Designing a nanobody against a 2Fe-2S ferredoxin

The target, a 2Fe-2S ferredoxin from Alphaproteobacteria: MFQLIFILPDGTETLLSVHPGTNVMDVAISNDIEGISANCRGNCACSTCHVYVEPEWLERVGVASGMEEDILDFAPDAKPESRLCCQLVMSKPLDGLRLRIPDWQRWN

The starting nanobody, numbered sequentially along the chain: QVQLQESGGGLVQAGGSLRLSCTASGRTSGISSMGWFRQAPGKEREFVATVRWESGSTDYADSVKGRFTISRDNAKNTVYLQMNSLKPEDTAVYYCAASVIIDYVRRIKEVYWGQGTQVTVSS

Here is the predicted structure of the unmutated complex.
């Protein structure tokens, strides 16, 4: 089991235990994490699974590229640390991963 | 400030085609990309297609690859979406979007949206 932390806009942290190979968006949906929607179906087709990667995790996670980067170009308040969480899969290097939920999704 | 004006939506039978257009006006010199999103009733807005303004590089959602083609006319500040082999599940309001760089040093951009155009595909 690996640890995954979602940081909500109000600063509340949700710690979850996840199986190796679990898609991060599926974890967020299964645990009703506010601001993340299932409508993308893991296909990177919308911006509703936008998260920020916390600074200490950036090198291990990497930055968005390809289609993910193109979609993020239209996400409000996108930053270099932005990812679509449907593109992240839990693995041993990511045990303890910390992701911050953008505030704008609440009002979209 | 950028204003986006969409056109070309309507009612079409399955298997048919439509061409959407979106023209940007106002302070358009910083446009970095333009694209199309869609929203069906009861669903979240989803990505359809995008084009990088300078390079012409394109990306498409898997659900539309091979059926839809995005293109641009830089001189007219216009992006097009050619939609072929339309299916009932393509029924949605289609929104044009533009990403505009407003501060190149800080890499700050703003995103502008059109009002949307309805596409309805009947079976």
């Amino acid at each position: 089991m690996f640890q995954l932390i979602f940081i909500l806009p109000d600063g509340t942290e949700t710690l979850l235990s996840v199986h190796p190979g679990t898609n991060v968006m599926d974890v967020a949906i299964s645990n009703d994490i506010e601001g993340i929607s299932a409508n993308c179906r893991g296909n990177c087709a919308c911006s509703t699974c936008h998260v920020y990667v916390e600074p200490e995790w950036l090198e291990r996670v990497g930055v968005a590229s390809g289609m993910e980067e193109d979609i993020l170009d239209f996400a409000p308040d996108a930053k270099p640390e932005s990812r679509l969480c449907c593109q992240l899969v839990m693995s041993k290097p990511l045990d303890g991963l910390r992701l911050r939920i953008p505030d704008w999704q609440r009002w979209n | 400030q950028v204003q986006l004006q969409e056109s070309g939506g309507g009612l079409v039978q399955a298997g048919g085609s439509l061409r959407l257009s979106c023209t940007a006006s106002g302070r358009t010199s910083g446009i970095s990309s333009m694209g199309w999103f869609r929203q069906a009733p009861g669903k979240e807005r989803e990505f359809v297609a995008t084009v990088r303004w300078e390079s012409g590089s394109t990306d498409y959602a898997d659900s539309v690859k091979g059926r839809f083609t995005i293109s641009r006319d830089n001189a007219k500040n216009t992006v097009y979406l050619q939609m072929n082999s339309l299916k009932p599940e393509d029924t949605a309001v289609y929104y044009c979007a533009a990403s505009v760089i407003i501060d190149y040093v800080r890499r700050i951009k703003e995103v502008y949206w059109g009002q949307g155009t309805q596409v309805t595909v009947s079976s």

All structures and effects on binding are computed, not measured.

1. True or false: relative to the starting sequence, K109S is predicted to favor binding. False; predicted binding is essentially unaffected. In CDR3, K109 forms a salt bridge with target D73, while serine makes no lasting contact. The bridge appears dispensable, and the parent sequence stays.

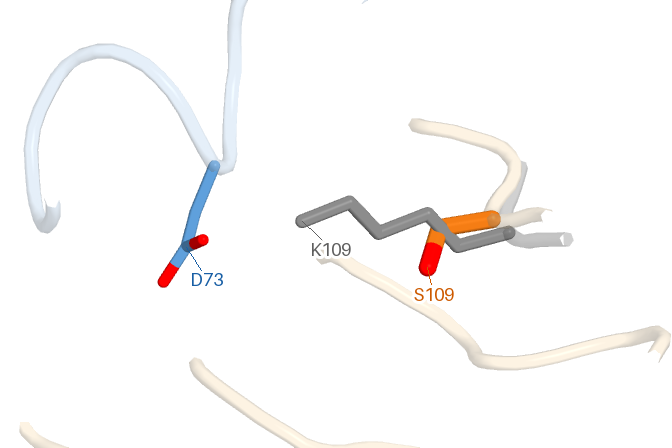
K109S near target D73, with the old side chain gray, the new one orange and target residues blue. Only one of the repeated predictions is pictured each time, with dashes for its possible hydrogen bonds; a bond that most other predictions lack is treated as absent in the text.

2. Is predicted binding impaired by G35T/S99G? Yes, severely, and no reliable pose emerges. In the parent sequence, CDR1's G35 grazes target F74, while CDR3's S99 hydrogen-bonds to the target's D73 backbone and lies against D73 and F74. Crowding by threonine or loss of the serine hydroxyl could be responsible.

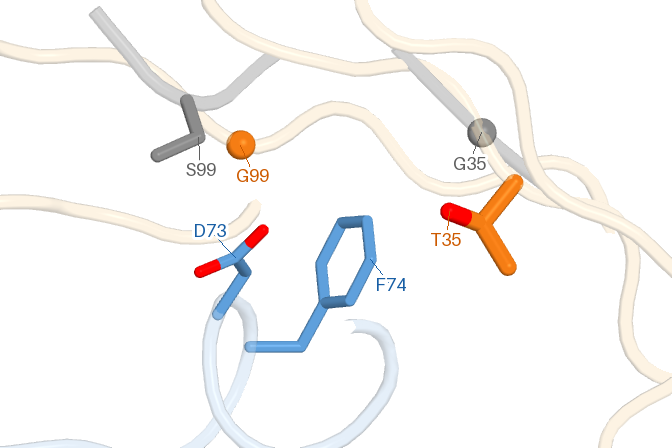
G35T/S99G beside target D73 and F74.

3. How does D59N/A98V stack up against the parent sequence on predicted binding? Roughly level. In CDR2, asparagine replaces a like-charge encounter with target D70 by a hydrogen bond, still touching target M67. CDR3's residue 98 only brushes target F74 either way. The seemingly better chemistry brings no net gain, and neither substitution is kept.

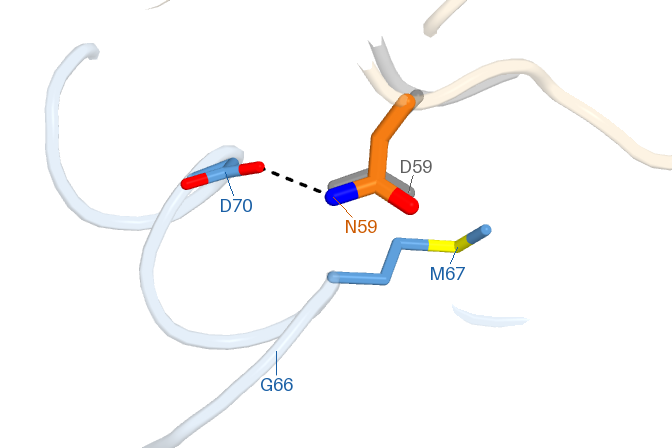
D59N near target M67 and D70.

4. If we make R52K/D59G, do we lose predicted affinity? No, we gain it. In CDR2, lysine keeps arginine's salt bridge to target D73 but loses the one to D70. Glycine removes a negative charge beside D70, and the binder's framework F47 now packs against that residue. Less repulsion and more room may explain the gain, though neither substitution is isolated. This becomes the parent sequence.

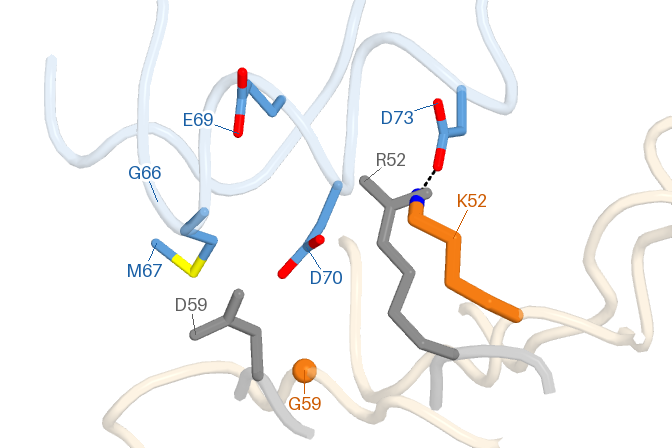
R52K/D59G facing target M67, D70 and D73.

5. State whether G35N/T50K is predicted to be favorable or unfavorable for binding. Strongly unfavorable, with no dependable pose. CDR2's T50 sits against target D70 and F74, and the binder's G35 also borders F74. Lysine might seem suited to this acidic surface, but one or both larger side chains probably cannot fit.

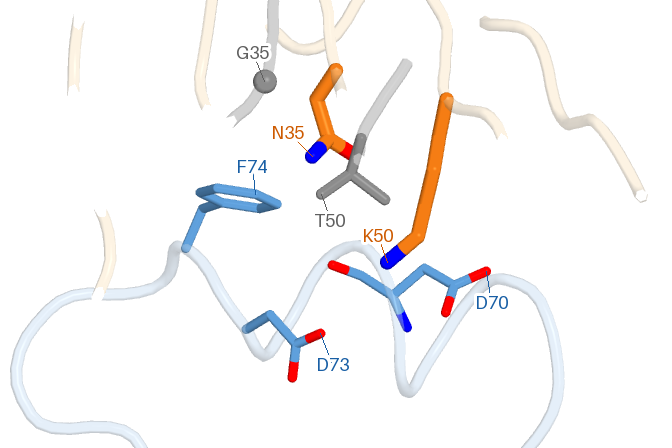
G35N/T50K beside target D70, D73 and F74.

6. True or false: relative to the parent sequence, G59A/S99N is expected to favor binding. False; it is expected to disfavor binding. Asparagine touches target D73 and F74 but lacks serine's hydrogen bond to the D73 backbone. Alanine reaches target M67, while binder F47 loses contact with target D70. Either loss may matter, and a regained bridge from binder K52 to D70 does not compensate.

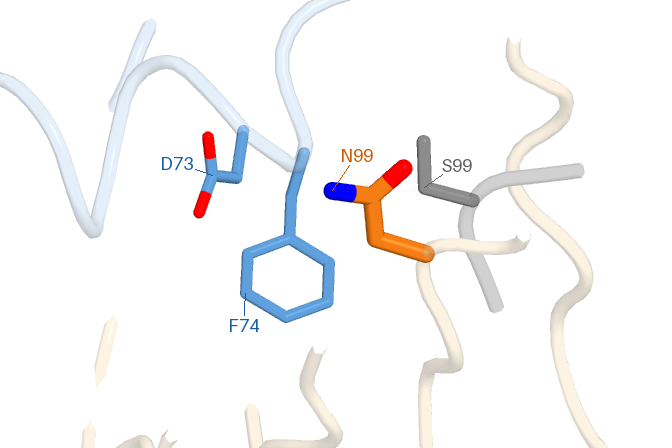
S99N next to target D73 and F74.

7. Is modelled binding impaired by G35P/S99D? Yes, heavily, and the complex cannot be placed with confidence. Aspartate would put a negative charge where serine donates a hydrogen bond to acidic target D73. Proline, near target F74, could distort the binder's backbone.

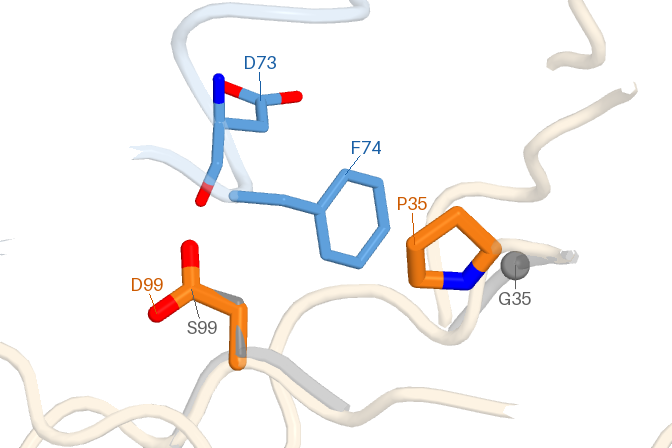
G35P/S99D laid onto the parent pose, with target D73 and F74.

8. How does E110P compare with the parent sequence on predicted binding? It comes out ahead. CDR3's E110 has no stable target contact, whereas proline packs against target W107. Nearby, the binder's K109 gains backbone hydrogen bonds with target D77, and its R107 meets target K79. Proline plausibly supplies both a nonpolar surface and a loop shape that suits the target. It is carried forward.

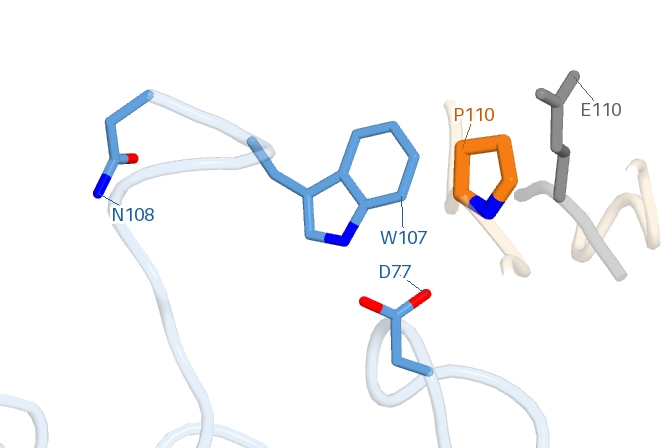
E110P with target D77 and W107.

9. If we make G35T/R107M, do we lose predicted affinity? Yes, it falls sharply, leaving no trustworthy pose. Methionine replaces the CDR3 arginine resting on target K79, and threonine adds a branched side chain beside target F74. Both variants carrying G35T fare badly, which casts suspicion on it without clearing methionine.

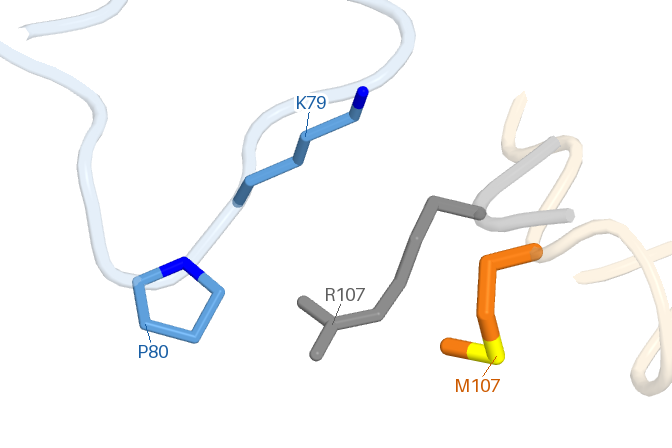
R107M laid onto the parent pose, near target K79 and P80.

10. Is A98L/S99K computed to be favorable or unfavorable for binding? Very unfavorable. Lysine retains the hydrogen bond to the target's D73 backbone, and leucine, like alanine, only skims target F74. Further along CDR3, however, K109 loses its hydrogen bonds with target D77, and V111 leaves target P76. The added bulk seems to shift the loop.

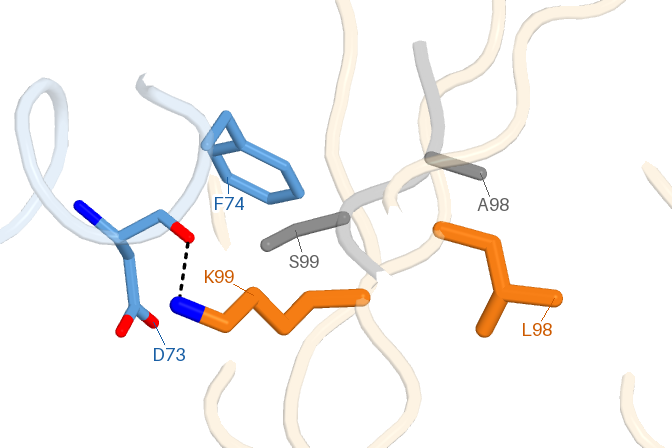
A98L/S99K beside target D73 and F74.

11. True or false: G59Y is predicted to improve on the parent sequence's binding. False; predicted binding is far weaker, with no convincing pose. Glycine makes only glancing contact with target D70, and an aromatic ring probably overfills the space against the target's helix.

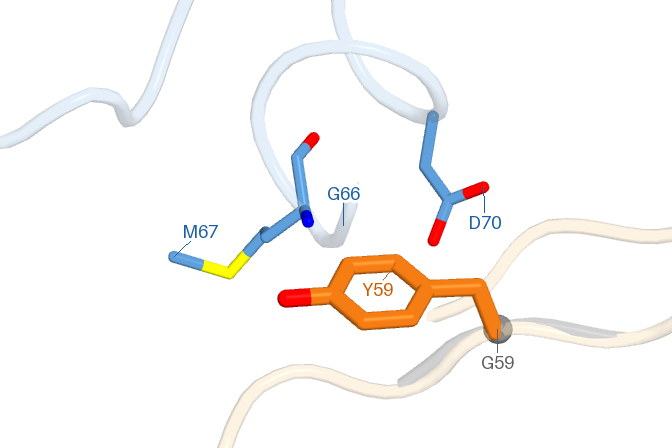
G59Y laid onto the parent pose, with target G66, M67 and D70.

12. Is predicted binding impaired by G35Y/R107H? Yes, greatly, and again no pose is reliable. Histidine would shorten the side chain reaching target K79, while tyrosine puts a large ring where glycine borders target F74. Crowding there is plausible but unproven.

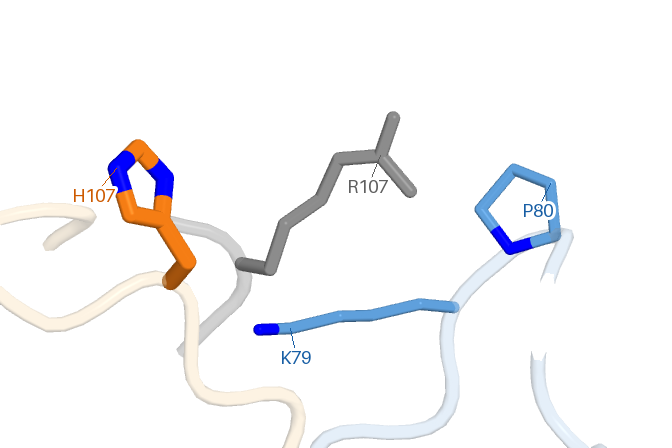
R107H laid onto the parent pose, near target K79 and P80.

13. How does G59A stack up against the parent sequence on predicted binding? Far behind it. Alanine packs against target D70, and binder F47 loses its own contact there, as in variant 6. Even a methyl group may disturb this fit. The contacts do not explain so large a loss, especially as earlier designs accommodate aspartate and asparagine here.

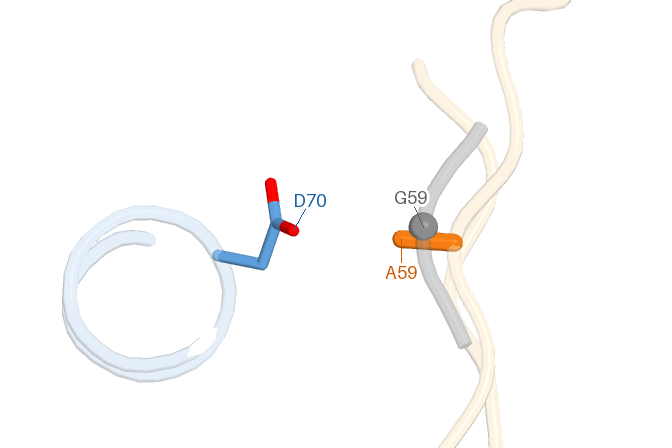
G59A against target D70.

14. If we make G35Y/P110V, do we lose predicted affinity? Yes, it falls, and the nanobody docks differently. Residue 35 moves from the edge of target F74 to target M67 and D70, hydrogen-bonding to the latter. Residue 110 trades target W107 for C46. These new contacts apparently cannot replace the old arrangement.

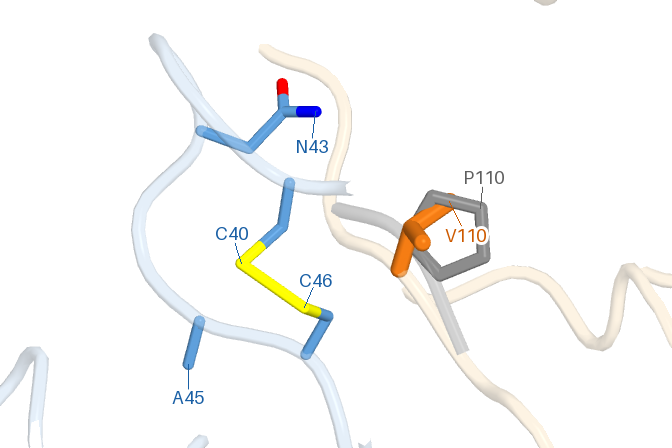
P110V with the parent laid onto the new pose, near target C40, A45 and C46.

15. State whether S33A/K52R is predicted to be favorable or unfavorable for binding. Favorable. In CDR1, alanine gives up serine's hydrogen bond to target D73 but packs against D73 and F74, and binder T50 now hydrogen-bonds to D73. Arginine's broad charged group again bridges both target D70 and D73. This hints that glycine, not lysine, drives the gain in variant 4. Both substitutions enter the parent sequence.

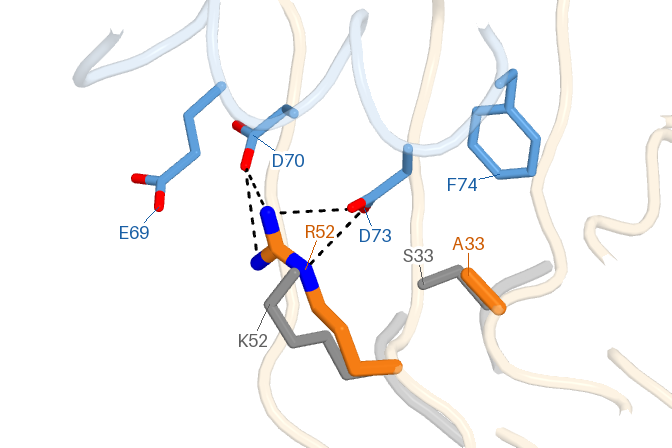
S33A/K52R facing target D70, D73 and F74.

16. True or false: relative to the parent sequence, R107Y/K109S is predicted to favor binding. True. The parent's R107 only grazes target residues 77 to 80, whereas tyrosine packs on K79 and P80 without bringing a positive charge to that lysine. Serine preserves the backbone hydrogen bonds with target D77 and adds one from its hydroxyl. K109S is neutral in variant 1, but that loop lacks P110, so either substitution may contribute here. Both are kept.

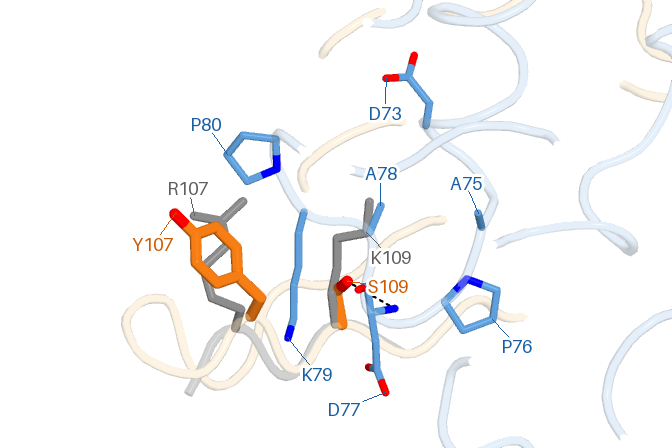
R107Y/K109S with target D77, K79 and P80.

17. Is predicted binding impaired by G35P/A98G? Yes, drastically, and no credible pose remains. Both parent residues lie at the fringe of target F74, so little direct contact is at stake. Proline may strain the binder's backbone, or glycine may loosen the base of CDR3.

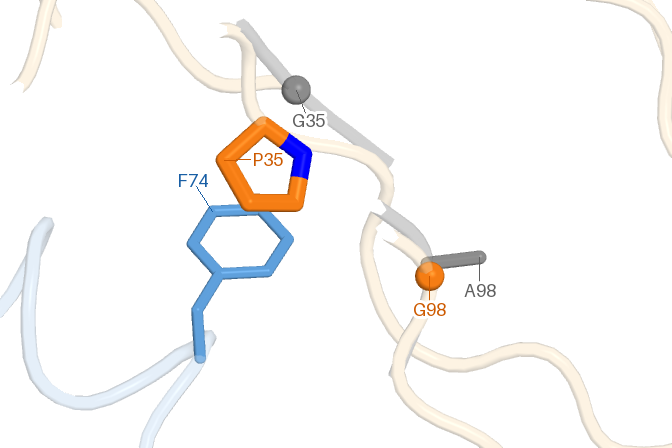
G35P/A98G laid onto the parent pose, beside target F74.

The best design is variant 16, which carries S33A/D59G/R107Y/K109S/E110P and is predicted to bind far better than the start, with a confidently modelled interface.

Its sequence: QVQLQESGGGLVQAGGSLRLSCTASGRTSGISAMGWFRQAPGKEREFVATVRWESGSTGYADSVKGRFTISRDNAKNTVYLQMNSLKPEDTAVYYCAASVIIDYVRYISPVYWGQGTQVTVSS

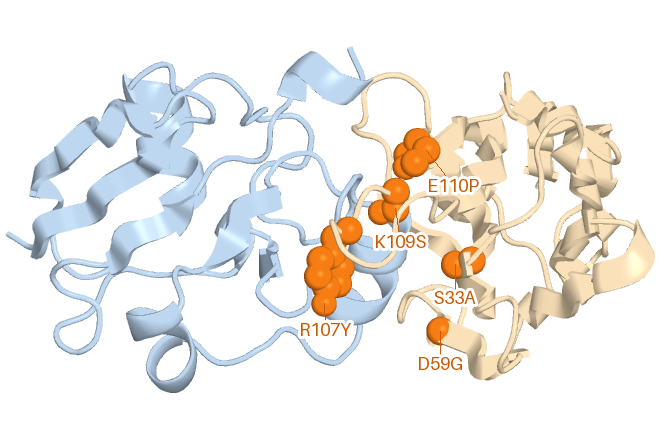
The final complex, with the target pale blue, the binder pale orange and side chains that differ from the start as orange spheres.

The predictions favor a binder that surrounds target F74 with nonpolar surface, supplied here by A33, F37, T50, A97 and V111. The target's acidic D70 and D73 suit an arginine at binder position 52, with small hydroxyl side chains at 50 and 99 hydrogen-bonding to D73. In the framework, F47 covers target M67, D70 and I71, while E44 hydrogen-bonds to the backbone of target C40 and R41.

In CDR3, the predictions favor proline at 110 against target W107, with I108 packing alongside. They also favor tyrosine at 107 on target K79 and P80, together with serine at 109 bonding to target D77.

Glycine is the preferred residue at binder position 59, where both alanine and tyrosine lower predicted binding. Replacing binder G35 or S99, or putting lysine at 50, also looks best avoided: every such variant falls behind, although each carries a second substitution that may share the blame.